User: My target is CyaY, an iron-sulfur cluster assembly protein from Pseudomonadota. Where does my nanobody sit on it?

Target: MDEATFLVAAEATMQQLEAAIEMAAEAADVDVDIDLQAGGVLQLTFEDDSQIIINRHAVAREIWVAARSGGFHFRPEGNQWRGTRDGQDLWSMLTTLISQQVGTTLKLIR

Starting nanobody: QVQLVETGGGLVQPGGSLRLSCTASGFTFKDNIMTWYRQAPGKQRELVAVILLDTGETNYTDSVRGRFTISRDNTKNMVYLQMNSLKPEDTAVYYCNVARPSSWGQGTQVTVSS

This is the structural model for those sequences.
């Protein structure tokens, strides 16, 4: 995948994630500050000031997730984003990380 | 108890350089993530750079990529931000953050003005 195609796909994914996380947080009545920044960063801030950072890396062709439990890397695979270590889906990983951070199950709906 | 202290801010002309330091204590450096953020007056705090302390892997917001370099020295419990080719839009208070447990420094002012 070339850089321009990657950037379009990553941007679309970040916008979809922002919307889905906002809807899931509202549905669960939890307070998550969601900030989609210029430069390819989606930053989540939780009530205890902890953060999950979702960023892109165009050279590596990755979406990078930095969370309390560690760093996770995802590469495009067809229409999906798959973990480079275990093949885990990006949306499934974020559902797990966000649910752990807020202490209740959130459902991210594409 | 976690303590983070940022130093190295100051006044610099456009095109100049500064090196910020974050001295960190009171947490396990291994398996941790450190981040530089910045906040300009009247704006939201934004990510600048991230480093995974174990692997040295880094990432940046696009506006600073190629100009700023985050690095660490695990033996000194320090994280650095080398800022080159500074622009007026880089003017902000710069904060370091550690992810586990989440903690913030008090910040250091960087001002880029002619």
């Amino acid at each position: 995948m070339d850089e321009a195609t990657f950037l379009v796909a990553a941007e679309a994914t970040m916008q979809q994630l922002e919307a889905a996380i906002e809807m899931a947080a509202e549905a669960a009545d939890v307070d998550v500050d969601i900030d989609l920044q210029a430069g390819g960063v989606l930053q989540l801030t939780f009530e205890d000031d902890s953060q999950i950072i979702i960023n892109r890396h165009a050279v590596a062709r990755e979406i990078w997730v930095a969370a309390r439990s560690g760093g996770f890397h995802f590469r495009p695979e067809g229409n999906q984003w798959r973990g480079t270590r275990d093949g885990q889906d990006l949306w499934s990983m974020l559902t797990t990380l966000i649910s752990q951070q807020v202490g209740t199950t959130l459902k991210l709906i594409r | 108890q976690v303590q983070l202290v940022e130093t190295g801010g100051g006044l610099v002309q456009p095109g100049g350089s500064l090196r910020l330091s974050c001295t960190a204590s009171g947490f396990t450096f291994k398996d941790n993530i450190m981040t530089w953020y910045r906040q300009a007056p009247g704006k939201q705090r934004e990510l600048v750079a991230v480093i995974l302390l174990d692997t040295g892997e880094t990432n940046y917001t696009d506006s600073v990529r190629g100009r700023f370099t985050i690095s660490r020295d695990n033996t000194k419990n320090m994280v650095y931000l080398q800022m080159n080719s500074l622009k007026p839009e880089d003017t902000a208070v710069y904060y370091c953050n550690v992810a586990r447990p989440s903690s913030w420094g008090q910040g250091t002012q960087v001002t880029v003005s002619s």

Advisor: It lies across the target's beta strands and nearby loops. All structures and binding outcomes here are computational predictions, not measurements. Numbering is sequential along each chain, without an antibody numbering scheme.

User: What's your estimate for A to Y at position 99 with R to S at position 100, in CDR3?

Advisor: Much weaker binding, by this estimate. Binder A99 has no steady contact, while R100 rests against target R68. The variant has no reliable pose. Added bulk or the lost arginine could be responsible.

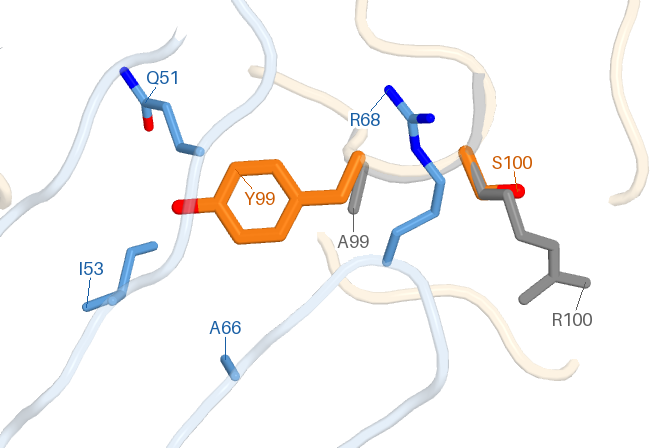
A to Y at position 99 and R to S at position 100, overlaid on the parent pose near target Q51, I53, A66 and R68, with old side chains gray, new ones orange and target residues blue. These views use one predicted model apiece and draw its polar contacts as dashes; the description keeps to bonds found in a majority of the models.

User: Is N to D at position 59 worth synthesizing if my goal is tighter predicted binding?

Advisor: No, it is predicted to bind far worse. This CDR2 asparagine touches target N55 and W64, and aspartate leaves the placement uncertain. The shapes are similar, so the added charge or lost hydrogen-bond donor may matter.

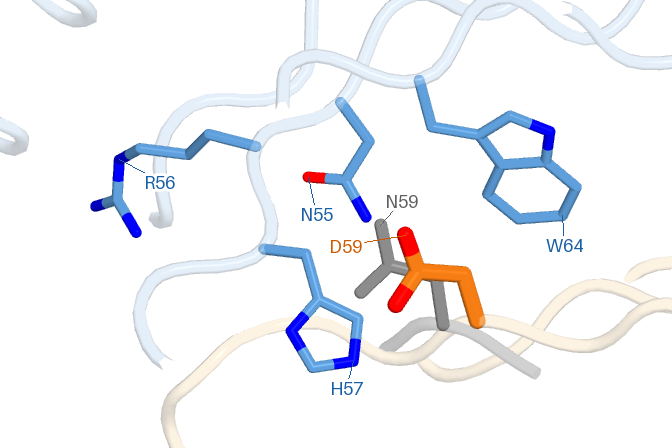
N to D at position 59, near target N55, R56, H57 and W64.

User: Is I to G at position 33 expected to make it a weaker binder?

Advisor: Yes, far weaker in the prediction. In CDR1, I33 covers target A66 and A67. Glycine gives no dependable pose, plausibly because that hydrophobic cover disappears.

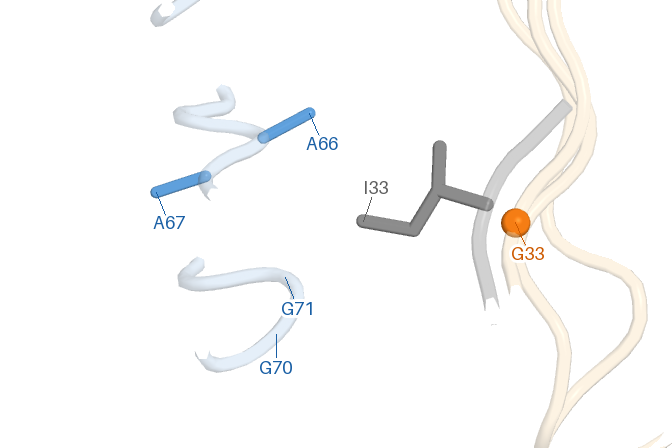
I to G at position 33, overlaid on the parent pose near target A66 and A67.

User: Real talk, is V to D at position 50 with L to Y at position 52 bad news?

Advisor: Yes, predicted binding suffers badly. In CDR2, V50 meets target I53 and W64, and L52 also meets W64. The variant finds no clear placement. Burying a charge could be costly, as could crowding, and this trial cannot separate them.

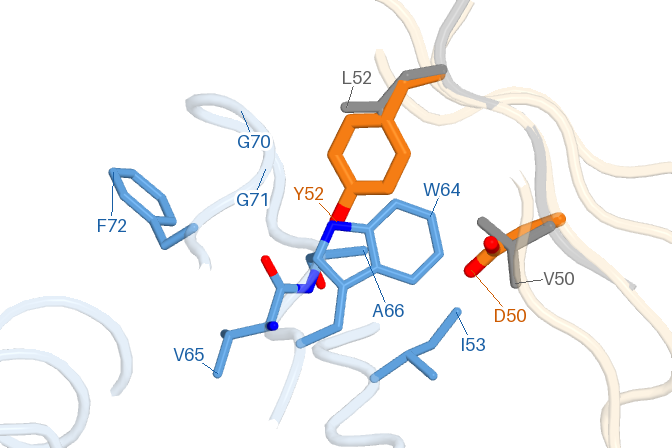
V to D at position 50 and L to Y at position 52, overlaid on the parent pose near target I53, W64 and A66.

User: How would you rate E to Q at position 57 with S to Y at position 102?

Advisor: The pair is expected to weaken binding greatly. E57 in CDR2 hydrogen-bonds to target H73, and S102 in CDR3 touches target D49. With one losing charge and the other gaining bulk, the pose becomes unreliable.

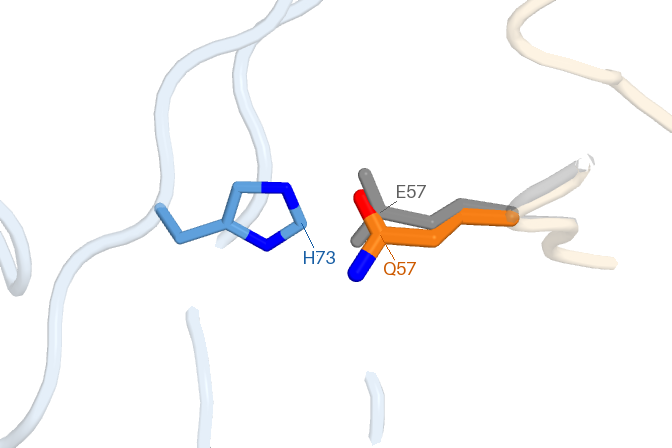
E to Q at position 57, overlaid on the parent pose near target H73.

User: Would T to E at position 58 be worth making?

Advisor: Probably not; predicted binding is about the same. Either side chain at this CDR2 position only grazes target W64, which may explain the tolerance. The parent sequence stays as it is.

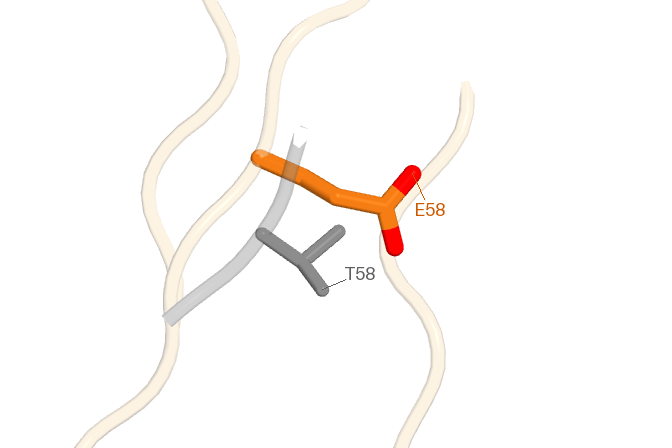
T to E at position 58, with no target residue close enough to draw.

User: Does E to I at position 57 weaken predicted binding?

Advisor: Yes, the model has it far weaker. Isoleucine cannot reproduce glutamate's hydrogen bond to target H73, and no convincing pose emerges. This position seems to need a polar group.

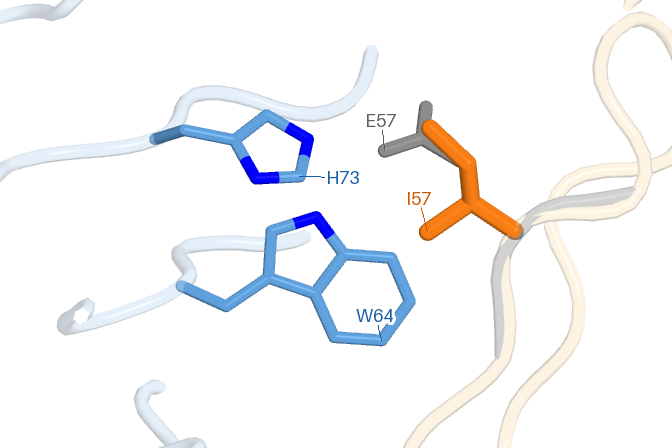
E to I at position 57, overlaid on the parent pose near target W64 and H73.

User: Is V to F at position 50 bad news?

Advisor: Yes, computed binding falls steeply. Valine fits against target I53 and W64, whereas phenylalanine leaves the placement unresolved. The ring is hydrophobic too, but probably too large.

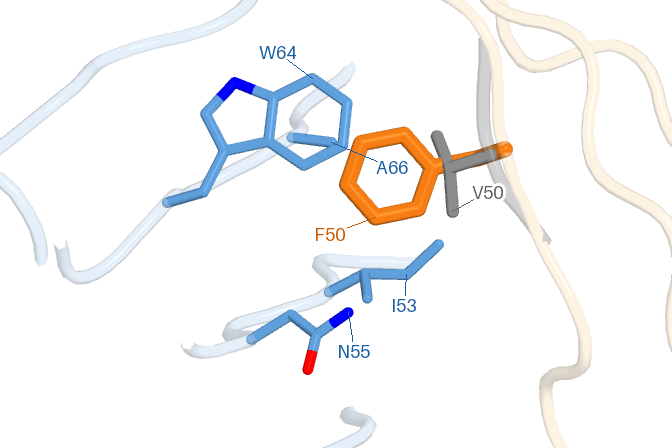
V to F at position 50, overlaid on the parent pose near target I53, N55, W64 and A66.

User: What's your estimate for S to Y at position 102 alone?

Advisor: It weakens binding sharply, by this estimate. Serine sits against target D49, and tyrosine gives no trustworthy pose, perhaps for lack of room. This mutation could account for the earlier pair's result, leaving glutamine at position 57 unjudged.

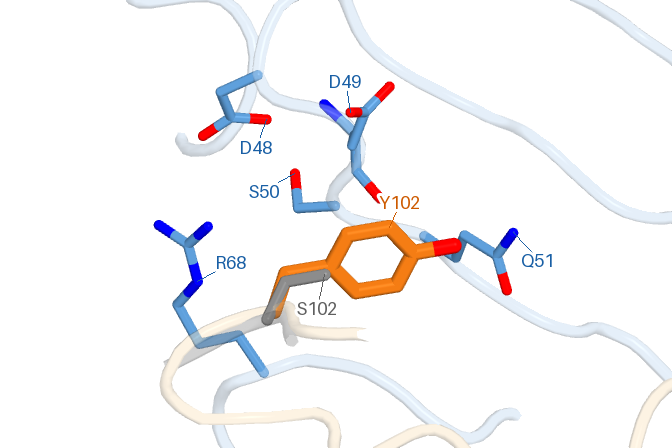
S to Y at position 102, overlaid on the parent pose near target D48, D49, S50, Q51 and R68.

User: Should I synthesize L to K at position 52?

Advisor: No, it is expected to bind far worse. Leucine offers target W64 a nonpolar surface. Lysine brings a long, charged chain that may suit this patch poorly, and its placement is uncertain.

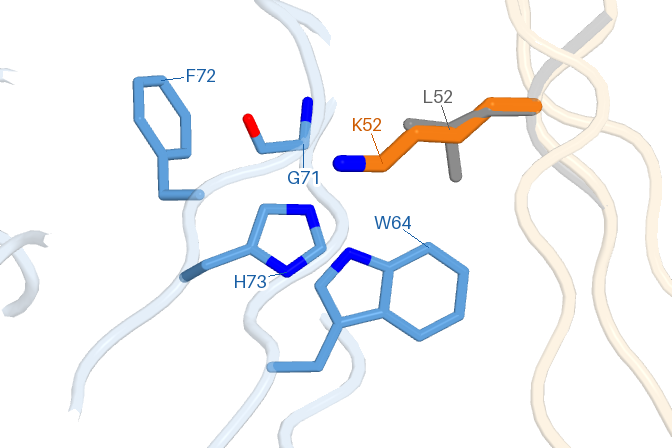
L to K at position 52, overlaid on the parent pose near target W64, G71, F72 and H73.

User: Is L to Y at position 52 alone predicted to make a weaker binder?

Advisor: Yes, much weaker, as modelled. Leucine's contact with target W64 gives way to an unreliable pose, suggesting limited space. The earlier pairing therefore doesn't establish the cost of aspartate at position 50.

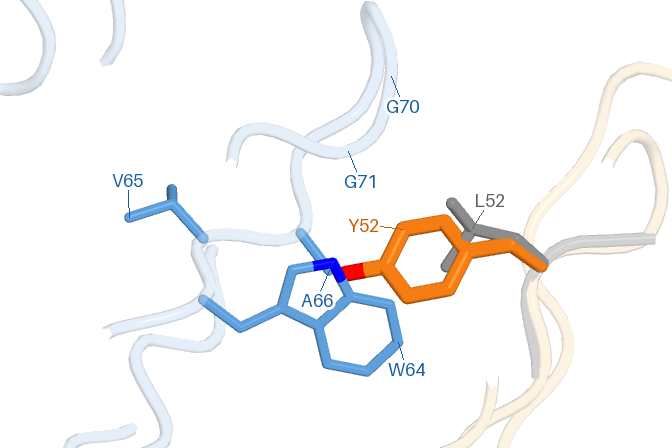
L to Y at position 52, overlaid on the parent pose near target W64, A66, G70 and G71.

User: Honestly, is I to T at position 33 bad news?

Advisor: Yes, predicted binding drops heavily, with no settled pose. Threonine is branched like isoleucine but shorter and polar, so it likely covers target A66 and A67 poorly.

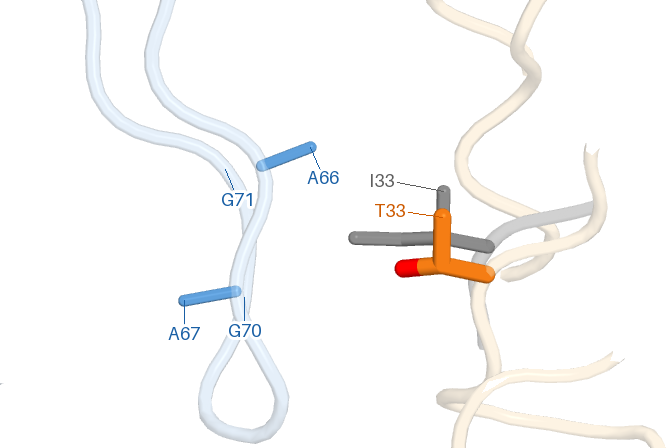
I to T at position 33, near target A66 and A67.

User: Where do you expect I to V at position 33 with S to T at position 102 to land?

Advisor: Far below the parent sequence in predicted binding. Binder I33 touches target A66 and A67, and binder S102 touches target D49; the variant has no dependable placement. One loses a carbon and the other gains one, so either fit could be sensitive.

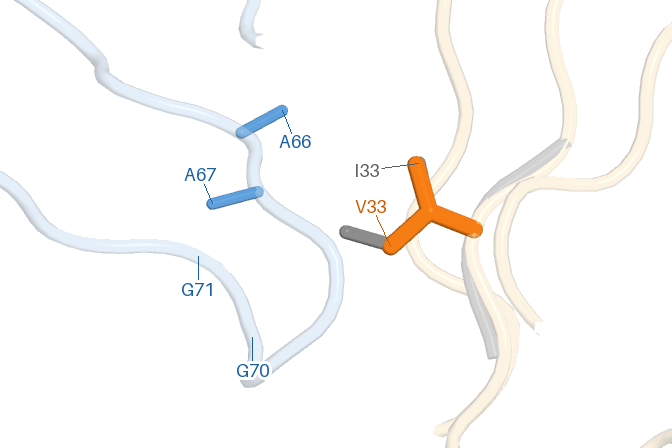
I to V at position 33, overlaid on the parent pose near target A66 and A67.

User: Is T to N at position 58 with N to Y at position 59 worth making?

Advisor: No, its modelled binding is far worse, and its pose is unresolved. Binder T58 only brushes target W64, while N59 sits against target N55 and W64. That makes the tyrosine my suspect, though neither mutation is tested alone.

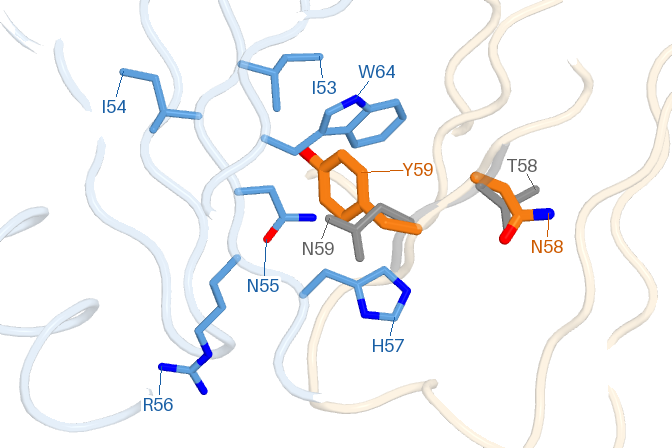
T to N at position 58 and N to Y at position 59, near target I53, N55, R56 and W64.

User: Does A to G at position 99 weaken predicted binding?

Advisor: No, it is predicted to bind more strongly, and becomes the parent sequence. Alanine has no steady contact, whereas glycine skims target T45, D49, S50 and Q51. Binder R100 moves from target R68 to D49, and binder D62 gains a hydrogen bond to the backbone of target A58. Binder L47 loses its backbone hydrogen bond to target Q37 and its contact with I53. Glycine's small size and flexibility may let CDR3 settle closer.

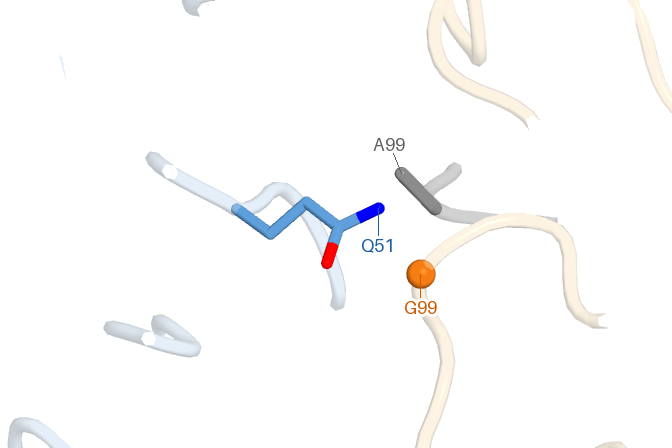
A to G at position 99 near target Q51, with the old binder overlaid on the new pose.

User: Real talk, is adding L to V at position 52 with T to S at position 58 bad news?

Advisor: No, good news: predicted binding rises, and both mutations carry forward. Binder position 52 keeps its contact with target G70 and trades W64 for A66, while position 58 still only grazes W64. Binder I33 gains contacts with target I52 and I53, and the backbone of binder D31 hydrogen-bonds to target R68. Binder E57 loses its links to target W64 and H73. The smaller valine may allow closer seating, but neither mutation is isolated.

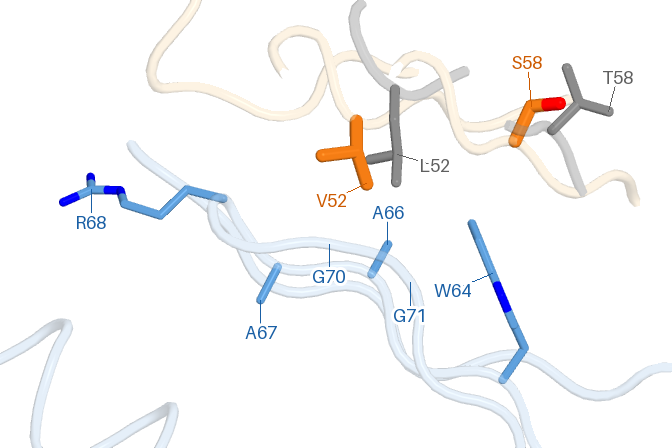
L to V at position 52 and T to S at position 58, near target W64, A66, A67, R68, G70 and G71.

User: Which design is best overall?

Advisor: That one, combining G99, V52 and S58. It has a confidently modelled interface and far better predicted binding than the start.

Final nanobody: QVQLVETGGGLVQPGGSLRLSCTASGFTFKDNIMTWYRQAPGKQRELVAVIVLDTGESNYTDSVRGRFTISRDNTKNMVYLQMNSLKPEDTAVYYCNVGRPSSWGQGTQVTVSS

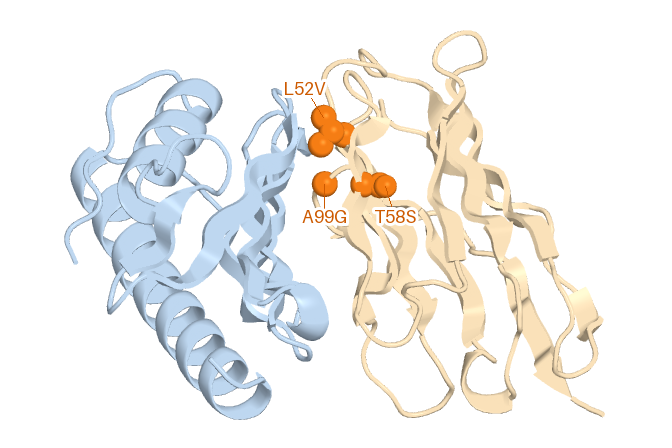
The final complex, with the target pale blue, the binder pale orange and side chains differing from the start as orange spheres.

User: What does this target want from a binder?

Advisor: The predictions favor compact hydrophobic side chains over target I53, W64, A66 and A67. Binder I33, V50 and V52 supply them, with N59 against W64 and L47 against target V41.

Polar contacts surround that center. Binder E57 now forms a salt bridge with target R85 and hydrogen-bonds to the G71 backbone. Framework Y37 hydrogen-bonds to target Q37 and Q43, and binder R65 to target H57. Binder R100 reaches target T45 and the F46 backbone, while the backbones of binder I33 and V98 bond to target Q51, and that of Y60 to N55.

On the binder, the predictions favor glycine at 99 and serine at 102, and leave some freedom at 58. They argue against aromatic rings at 50, 52 or 102, lysine at 52, aspartate at 59, isoleucine at 57, and glycine or threonine at 33.